Mutating a nanobody against the copper chaperone PCu(A)C

The starting design is a 113-residue nanobody that sits against the copper chaperone PCu(A)C from Uliginosibacterium, using all three of its CDR loops and part of its framework.

Target sequence: MRKLGAALLLGLLANLAQAGEIKVSQPWAKGILESSRTTMAYMELFSEEEAVIVAASSPLANQVEMRDMQITFDGGPMRSVKVDSITLPARKRVQLTPVSEHFVLQGLKQAIKAGDKLPLILSVRMKNGETRELKLEVVTRGM

Starting nanobody: EVQLVESGGGVVQPGGSLRLSCVASRIDENGDAMAWYRQTPGNQRDWLATISIDGFALYADSVKGRFTVSRDNAKNTVYLQMNSLRPEDTALYYCRDLEFEYWGQGTLVTVSS

Residues are numbered sequentially along each chain, not by an antibody scheme. CDR1 lies by the target's Lys30, Ser35 and Tyr42, while CDR2 covers its Pro98, Val99 and Met143. CDR3 reaches across target strands carrying Thr38, Arg67, Met69 and His102, and the framework rests near the target's Met78.

All structures and binding outcomes here are computed estimates, and none has been measured. Each mutant carries one mutation in the nanobody and is compared with the template, the best design up to that point.

What does p.Phe100Gly do in CDR3? Prediction: the modelled interface deteriorates sharply, and no reliable pose emerges. In the template, the Phe100 ring lies against the target's Thr38. Glycine removes that surface and makes the backbone more flexible, and either effect could unsettle the loop.

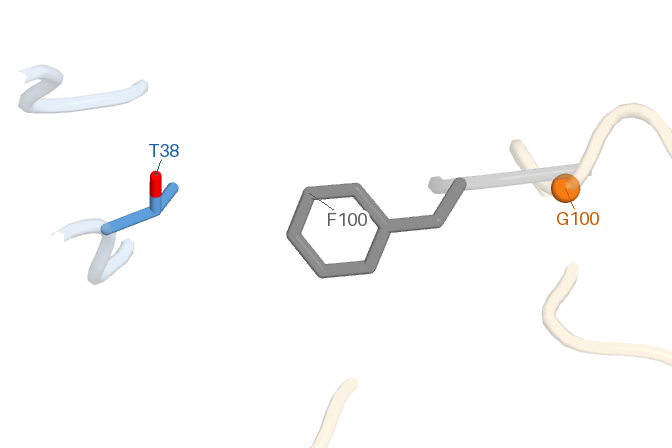
The p.Phe100Gly site by target Thr38, with the old side chain in gray, the new residue in orange and the target in blue. Only one of the repeated predictions is pictured each time, with dashes for its possible hydrogen bonds; the discussion ignores those that don't recur across predictions.

How does p.Glu99Tyr, one position earlier, fare? Prediction: the modelled interface deteriorates so far that the nanobody cannot be placed with confidence. Glu99 forms a salt bridge with the target's Arg67, hydrogen bonds to its Ser80 and His102, and touches its Met40. A bulky, neutral tyrosine probably cannot stand in for a carboxylate with so many partners.

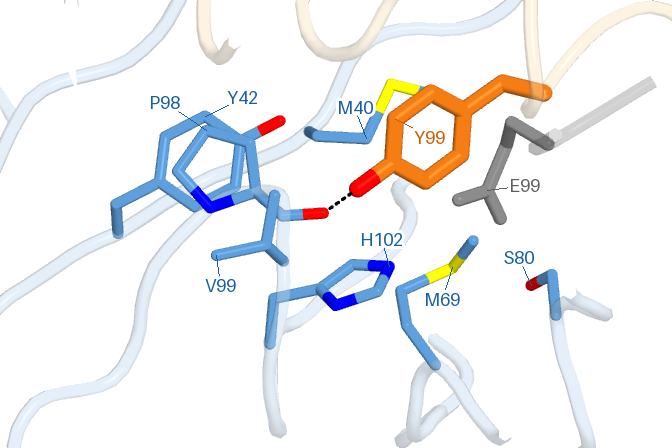
The p.Glu99Tyr site with target Met40, Ser80 and His102.

What about tyrosine in CDR1, with p.Asp32Tyr? Prediction: a large deterioration, leaving the modelled pose uncertain. Asp32 pairs with the target's Lys30, hydrogen bonds to its Tyr42, and fits against its Met40 and Pro98. That closely surrounded spot may suit a short polar group better than a large ring.

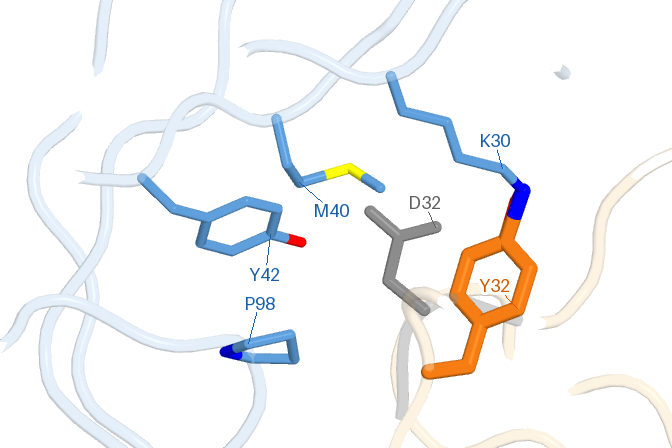
The p.Asp32Tyr site among target Lys30, Met40, Tyr42 and Pro98.

What happens with p.Arg26Gln, at the start of CDR1? Prediction: the modelled interface holds about level, and the template keeps arginine. Arg26 hydrogen bonds to the target's Ser35, whereas glutamine finds no lasting partner. The nanobody's Asp32 also slips off target Pro98. Neither contact seems to count for much here, and an exposed hydrogen bond often gains little over one made with water.

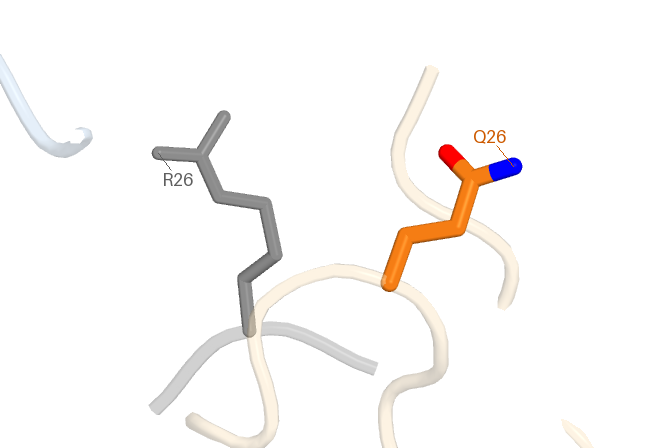
The p.Arg26Gln site, with no target residue near enough to draw.

Further along CDR1, what does p.Asn30Asp do? Prediction: the modelled interface improves, and this mutant becomes the template. The nanobody's Asn30 makes a hydrogen bond involving the backbone with the target's Lys30, while aspartate forms a salt bridge with that lysine. Adding a complementary charge with almost no change in shape is the likely benefit, even though the nanobody's Ala33 loses touch with target Pro98.

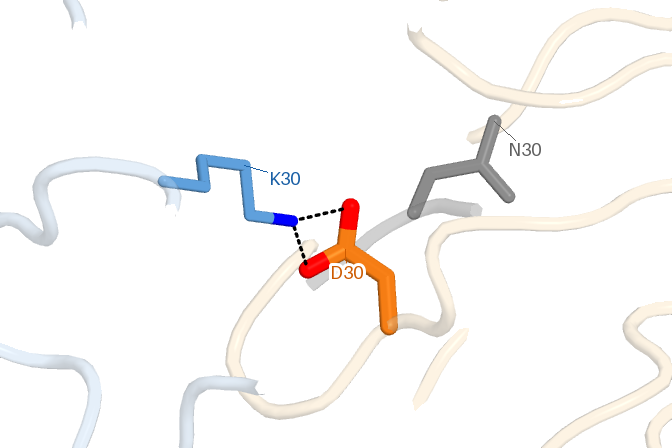
The p.Asn30Asp site beside target Lys30.

With Asp30 in place, how does p.Asp32Ile fare? Prediction: the modelled interface deteriorates severely, with no dependable pose. Isoleucine is smaller than the tyrosine tried here, but it is branched and can neither hydrogen bond to the target's Tyr42 nor attract its Lys30. Together, the two mutants suggest that this site needs aspartate's compact, polar character.

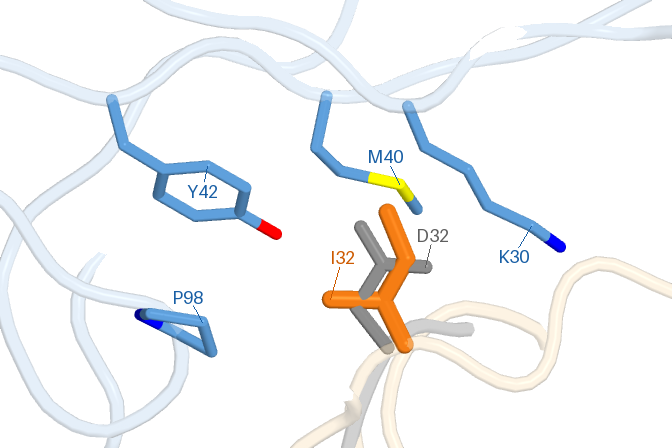
The p.Asp32Ile site among target Lys30, Met40, Tyr42 and Pro98.

Back in CDR3, what comes of p.Phe100Asn? Prediction: again the modelled interface deteriorates greatly, and the nanobody's placement is in doubt. Asparagine avoids glycine's extra flexibility, yet offers no broad face to lay against the target's Thr38. The missing ring is therefore the simplest explanation for both results.

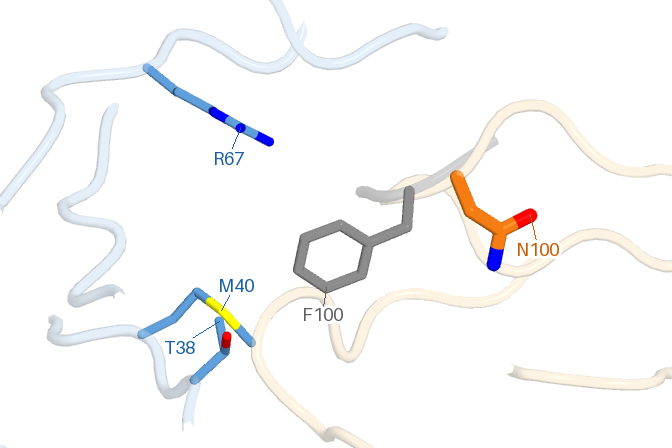
The p.Phe100Asn site with target Thr38, Met40 and Arg67.

What does p.Ser52Phe do in CDR2? Prediction: the modelled interface deteriorates heavily, and no convincing complex is found. The small Ser52 sits directly against the target's Pro98. Aromatic rings often stack well on proline, but here there may be no room for one.

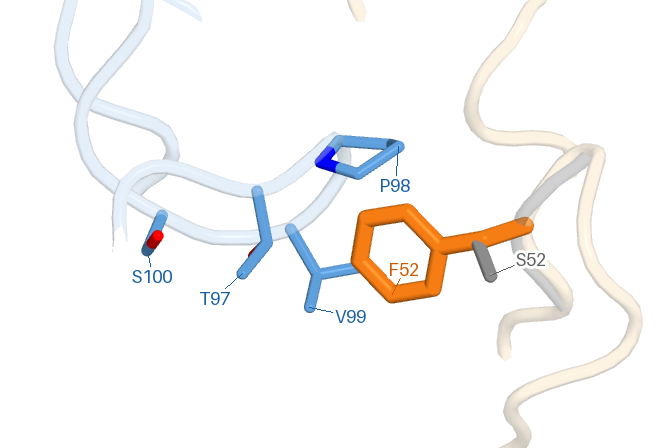
The p.Ser52Phe site near target Thr97, Pro98 and Val99.

How about p.Asp28Tyr in CDR1? Prediction: a steep deterioration, with no trustworthy model of the pose. Asp28 only grazes the target's Ser35, Ser36 and Arg37, so its contacts do not explain the size of the loss. Tyrosine might crowd that target loop or alter the shape of CDR1.

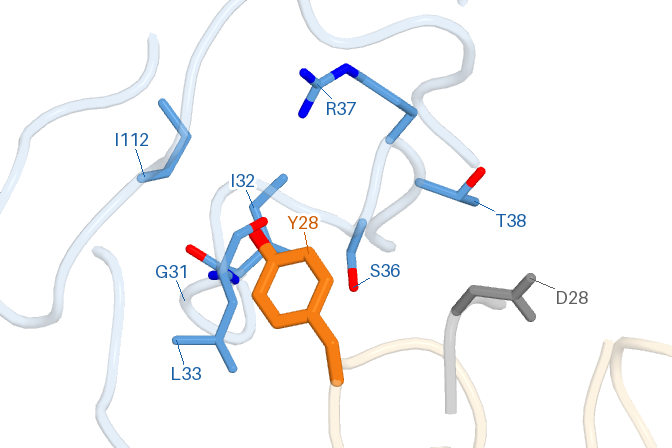
The p.Asp28Tyr site near target Leu33, Ser36, Arg37 and Thr38.

What is the effect of p.Glu99Gln in CDR3? Prediction: the modelled interface deteriorates drastically, and the pose becomes unreliable. Glutamine has nearly the shape of glutamate and can still hydrogen bond, but it cannot form the salt bridge with the target's Arg67. This close comparison points to the charge itself, which may also strengthen the hydrogen bonds to target Ser80 and His102.

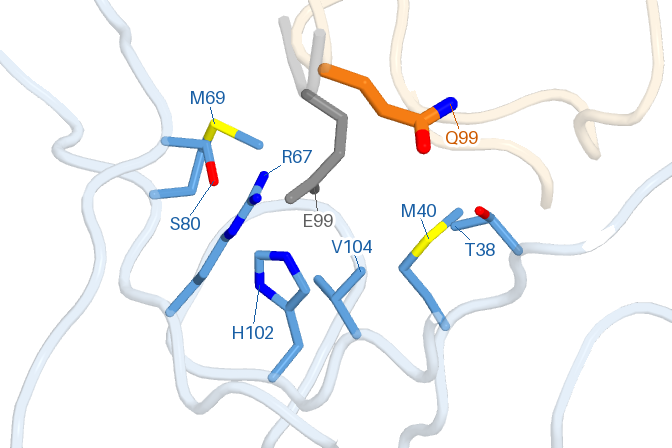
The p.Glu99Gln site with target Arg67, Ser80 and His102.

What happens with p.Ile53Phe in CDR2? Prediction: the modelled interface improves, so Phe53 joins Asp30 in the template. Isoleucine here touches the target's Lys30 and Met143. Phenylalanine keeps both contacts and adds target Gly31, probably because a flat ring can lie close to a residue with no side chain.

Other contacts shift too. The nanobody's Ile27 now meets target Leu33, and its Glu99 meets target Val104. Its Asp32 leaves target Met40 and rests against target Lys30 without a salt bridge, so that particular bridge appears dispensable.

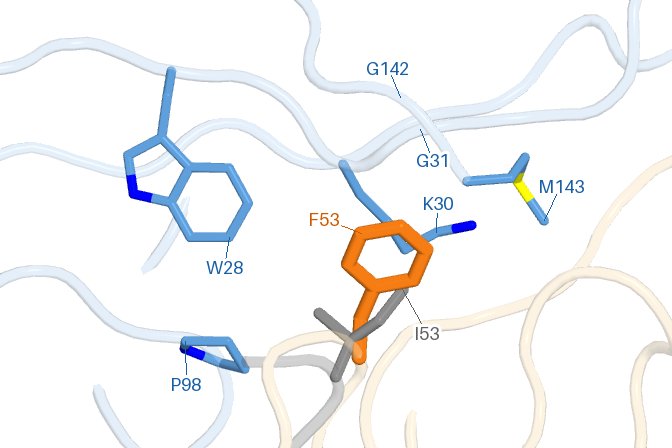
The p.Ile53Phe site with target Lys30, Gly31 and Met143.

Returning to CDR1, how does p.Asp30Ile fare? Prediction: the modelled interface deteriorates, though less dramatically, and Asp30 stays. Isoleucine trades the salt bridge with the target's Lys30 for a backbone hydrogen bond, much as asparagine had. The nanobody's Asp32 regains its bridge to that lysine and its contact with target Met40, and its Ala33 returns to target Pro98. However, its Ile27, Glu29 and Phe53 lose target Leu33, Thr38 and Gly31, respectively. Both neutral residues trail aspartate, which supports a role for the charge.

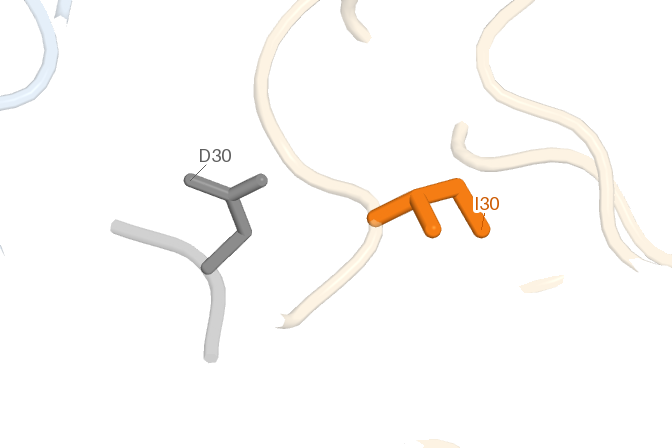
The p.Asp30Ile site, where no target residue lies within drawing range.

What does p.Arg96Ile do at the base of CDR3? Prediction: a major deterioration of the modelled interface, with the nanobody in a different pose. Arg96 hydrogen bonds to the backbone of the target's Met78, whereas isoleucine just brushes target Met78 and Val99. The long hydrogen bond donor may help fix the nanobody's orientation, a job that a short hydrocarbon side chain cannot do.

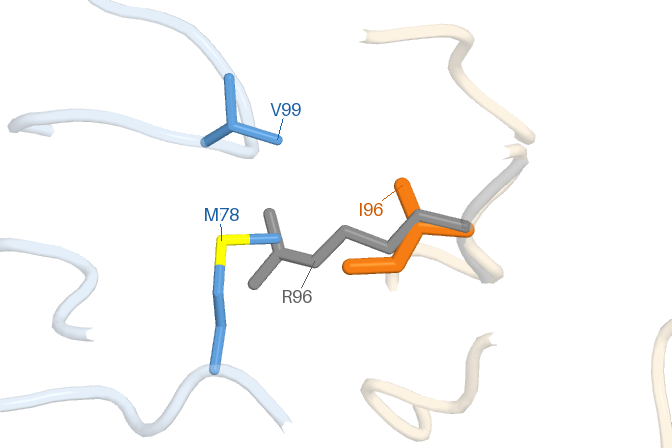
The p.Arg96Ile site with target Met78 and Val99.

Also in CDR3, what follows from p.Glu99Leu? Prediction: the modelled interface deteriorates badly and yields no credible pose. Leucine could in principle cover the target's Val104 and His102, as Glu99 does, but it offers no polar partner for target Arg67 or Ser80. Aromatic, amide and aliphatic replacements have now all fallen far short, consistent with a need for negative charge.

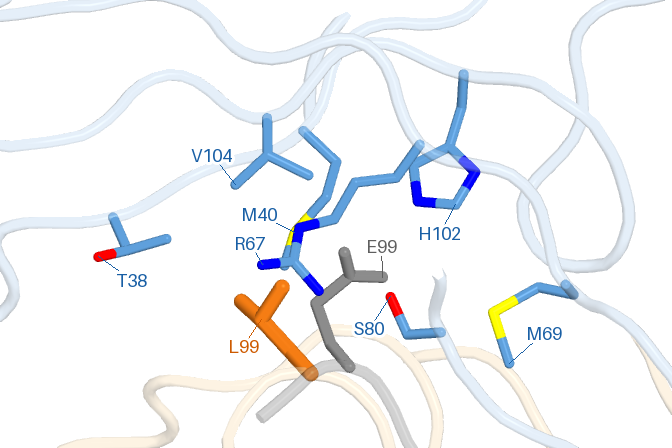
The p.Glu99Leu site with target Arg67, Ser80, His102 and Val104.

How does p.Gly31Asn play out in CDR1? Prediction: the modelled interface deteriorates markedly, with no clear placement for the nanobody. Its Gly31 makes only glancing contact with the target's Lys30 and Met40, too little to account for this. Glycine may allow a tight turn or close approach that positions the aspartates on either side.

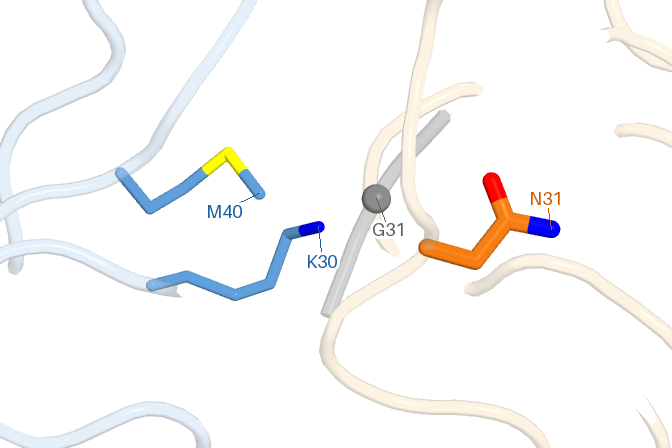
The p.Gly31Asn site near target Lys30 and Met40.

In CDR2, what does p.Phe53Arg do? Prediction: a sharp deterioration that leaves the modelled complex in doubt. Phe53 covers the target's Lys30, Gly31 and Met143. Arginine is large enough to reach them, but it replaces a nonpolar ring with a positive charge beside a lysine, probably a poor match.

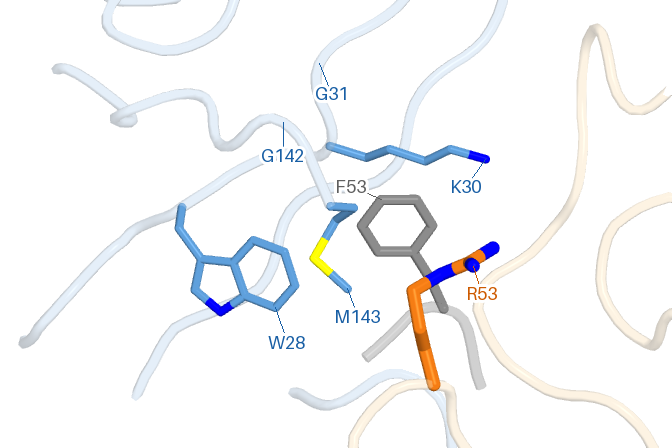
The p.Phe53Arg site with target Trp28, Lys30, Gly31 and Met143.

And p.Phe53Ser, at the same position? Prediction: the modelled interface deteriorates greatly here too, and no firm pose is found. Serine brings no repelling charge, but is probably too small and polar to cover the target's Lys30 and Met143. With isoleucine workable and phenylalanine better, the site appears to reward hydrophobic bulk.

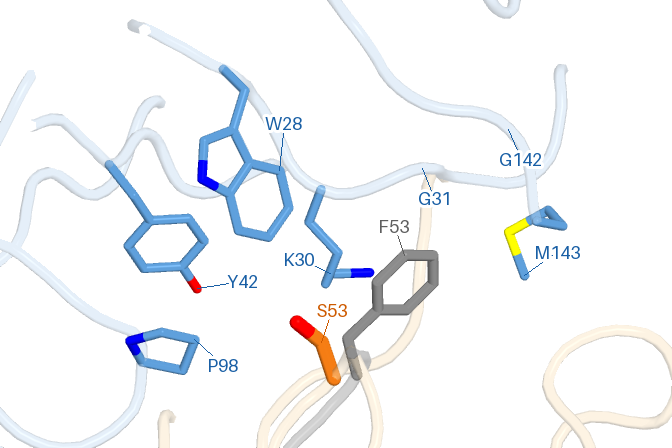
The p.Phe53Ser site with target Lys30, Gly31 and Met143.

What about p.Ser52Asp, next door? Prediction: the modelled interface deteriorates steeply, and the pose cannot be trusted. Aspartate would put a charge where Ser52 meets the target's nonpolar Pro98. It is also larger than serine, so this result and the phenylalanine one both fit a tight space suited to a small, neutral residue.

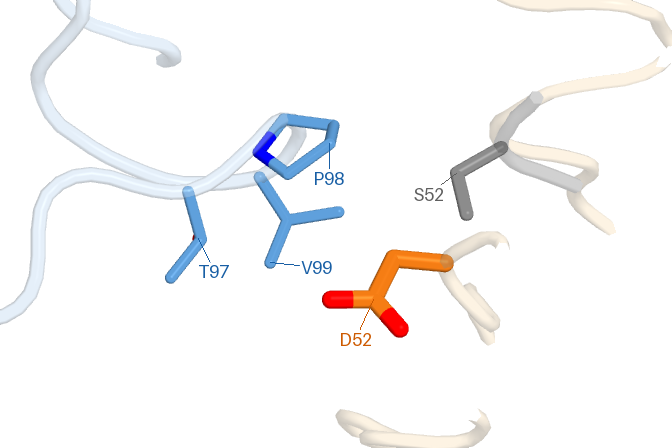
The p.Ser52Asp site near target Thr97, Pro98 and Val99.

The best design overall carries p.Asn30Asp and p.Ile53Phe. Its modelled interface is far better than that of the starting design, although the prediction is only moderately confident.

Final nanobody: EVQLVESGGGVVQPGGSLRLSCVASRIDEDGDAMAWYRQTPGNQRDWLATISFDGFALYADSVKGRFTVSRDNAKNTVYLQMNSLRPEDTALYYCRDLEFEYWGQGTLVTVSS

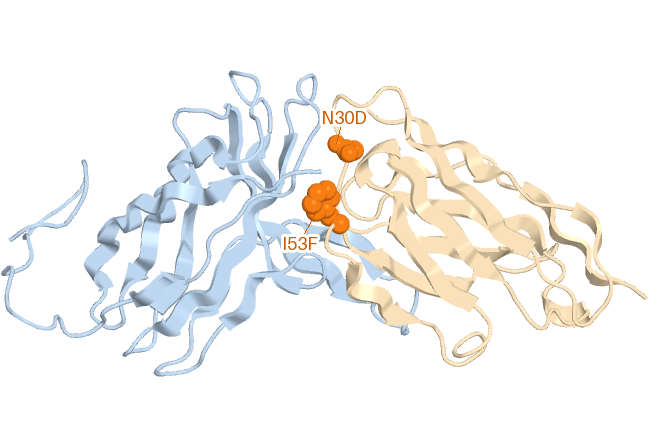
The final complex, with the target in pale blue, the nanobody in pale orange and the two mutated side chains as orange spheres.

So what does this target want from a binder? The predictions favor acidic side chains at specific places: Glu99 facing the target's Arg67, Ser80 and His102, Asp30 paired with its Lys30, and Asp32 hydrogen bonded to its Tyr42. They favor aromatic rings at position 53, over the target's Lys30, Gly31 and Met143, and at position 100, against its Thr38. They also favor Arg96 reaching the backbone of target Met78, and a small, neutral Ser52 against target Pro98. The nanobody's Phe56 and Leu98 add hydrophobic contacts with target Val99 and with target Met69 and Met78, respectively, but their importance is untested.

The predictions argue against neutralizing those acids, shortening Arg96, putting polar residues in place of either ring, or adding bulk or charge at position 52. The nanobody's Asp28 and Gly31 also look best left alone despite their faint contacts, while position 26 accepts glutamine with little predicted effect.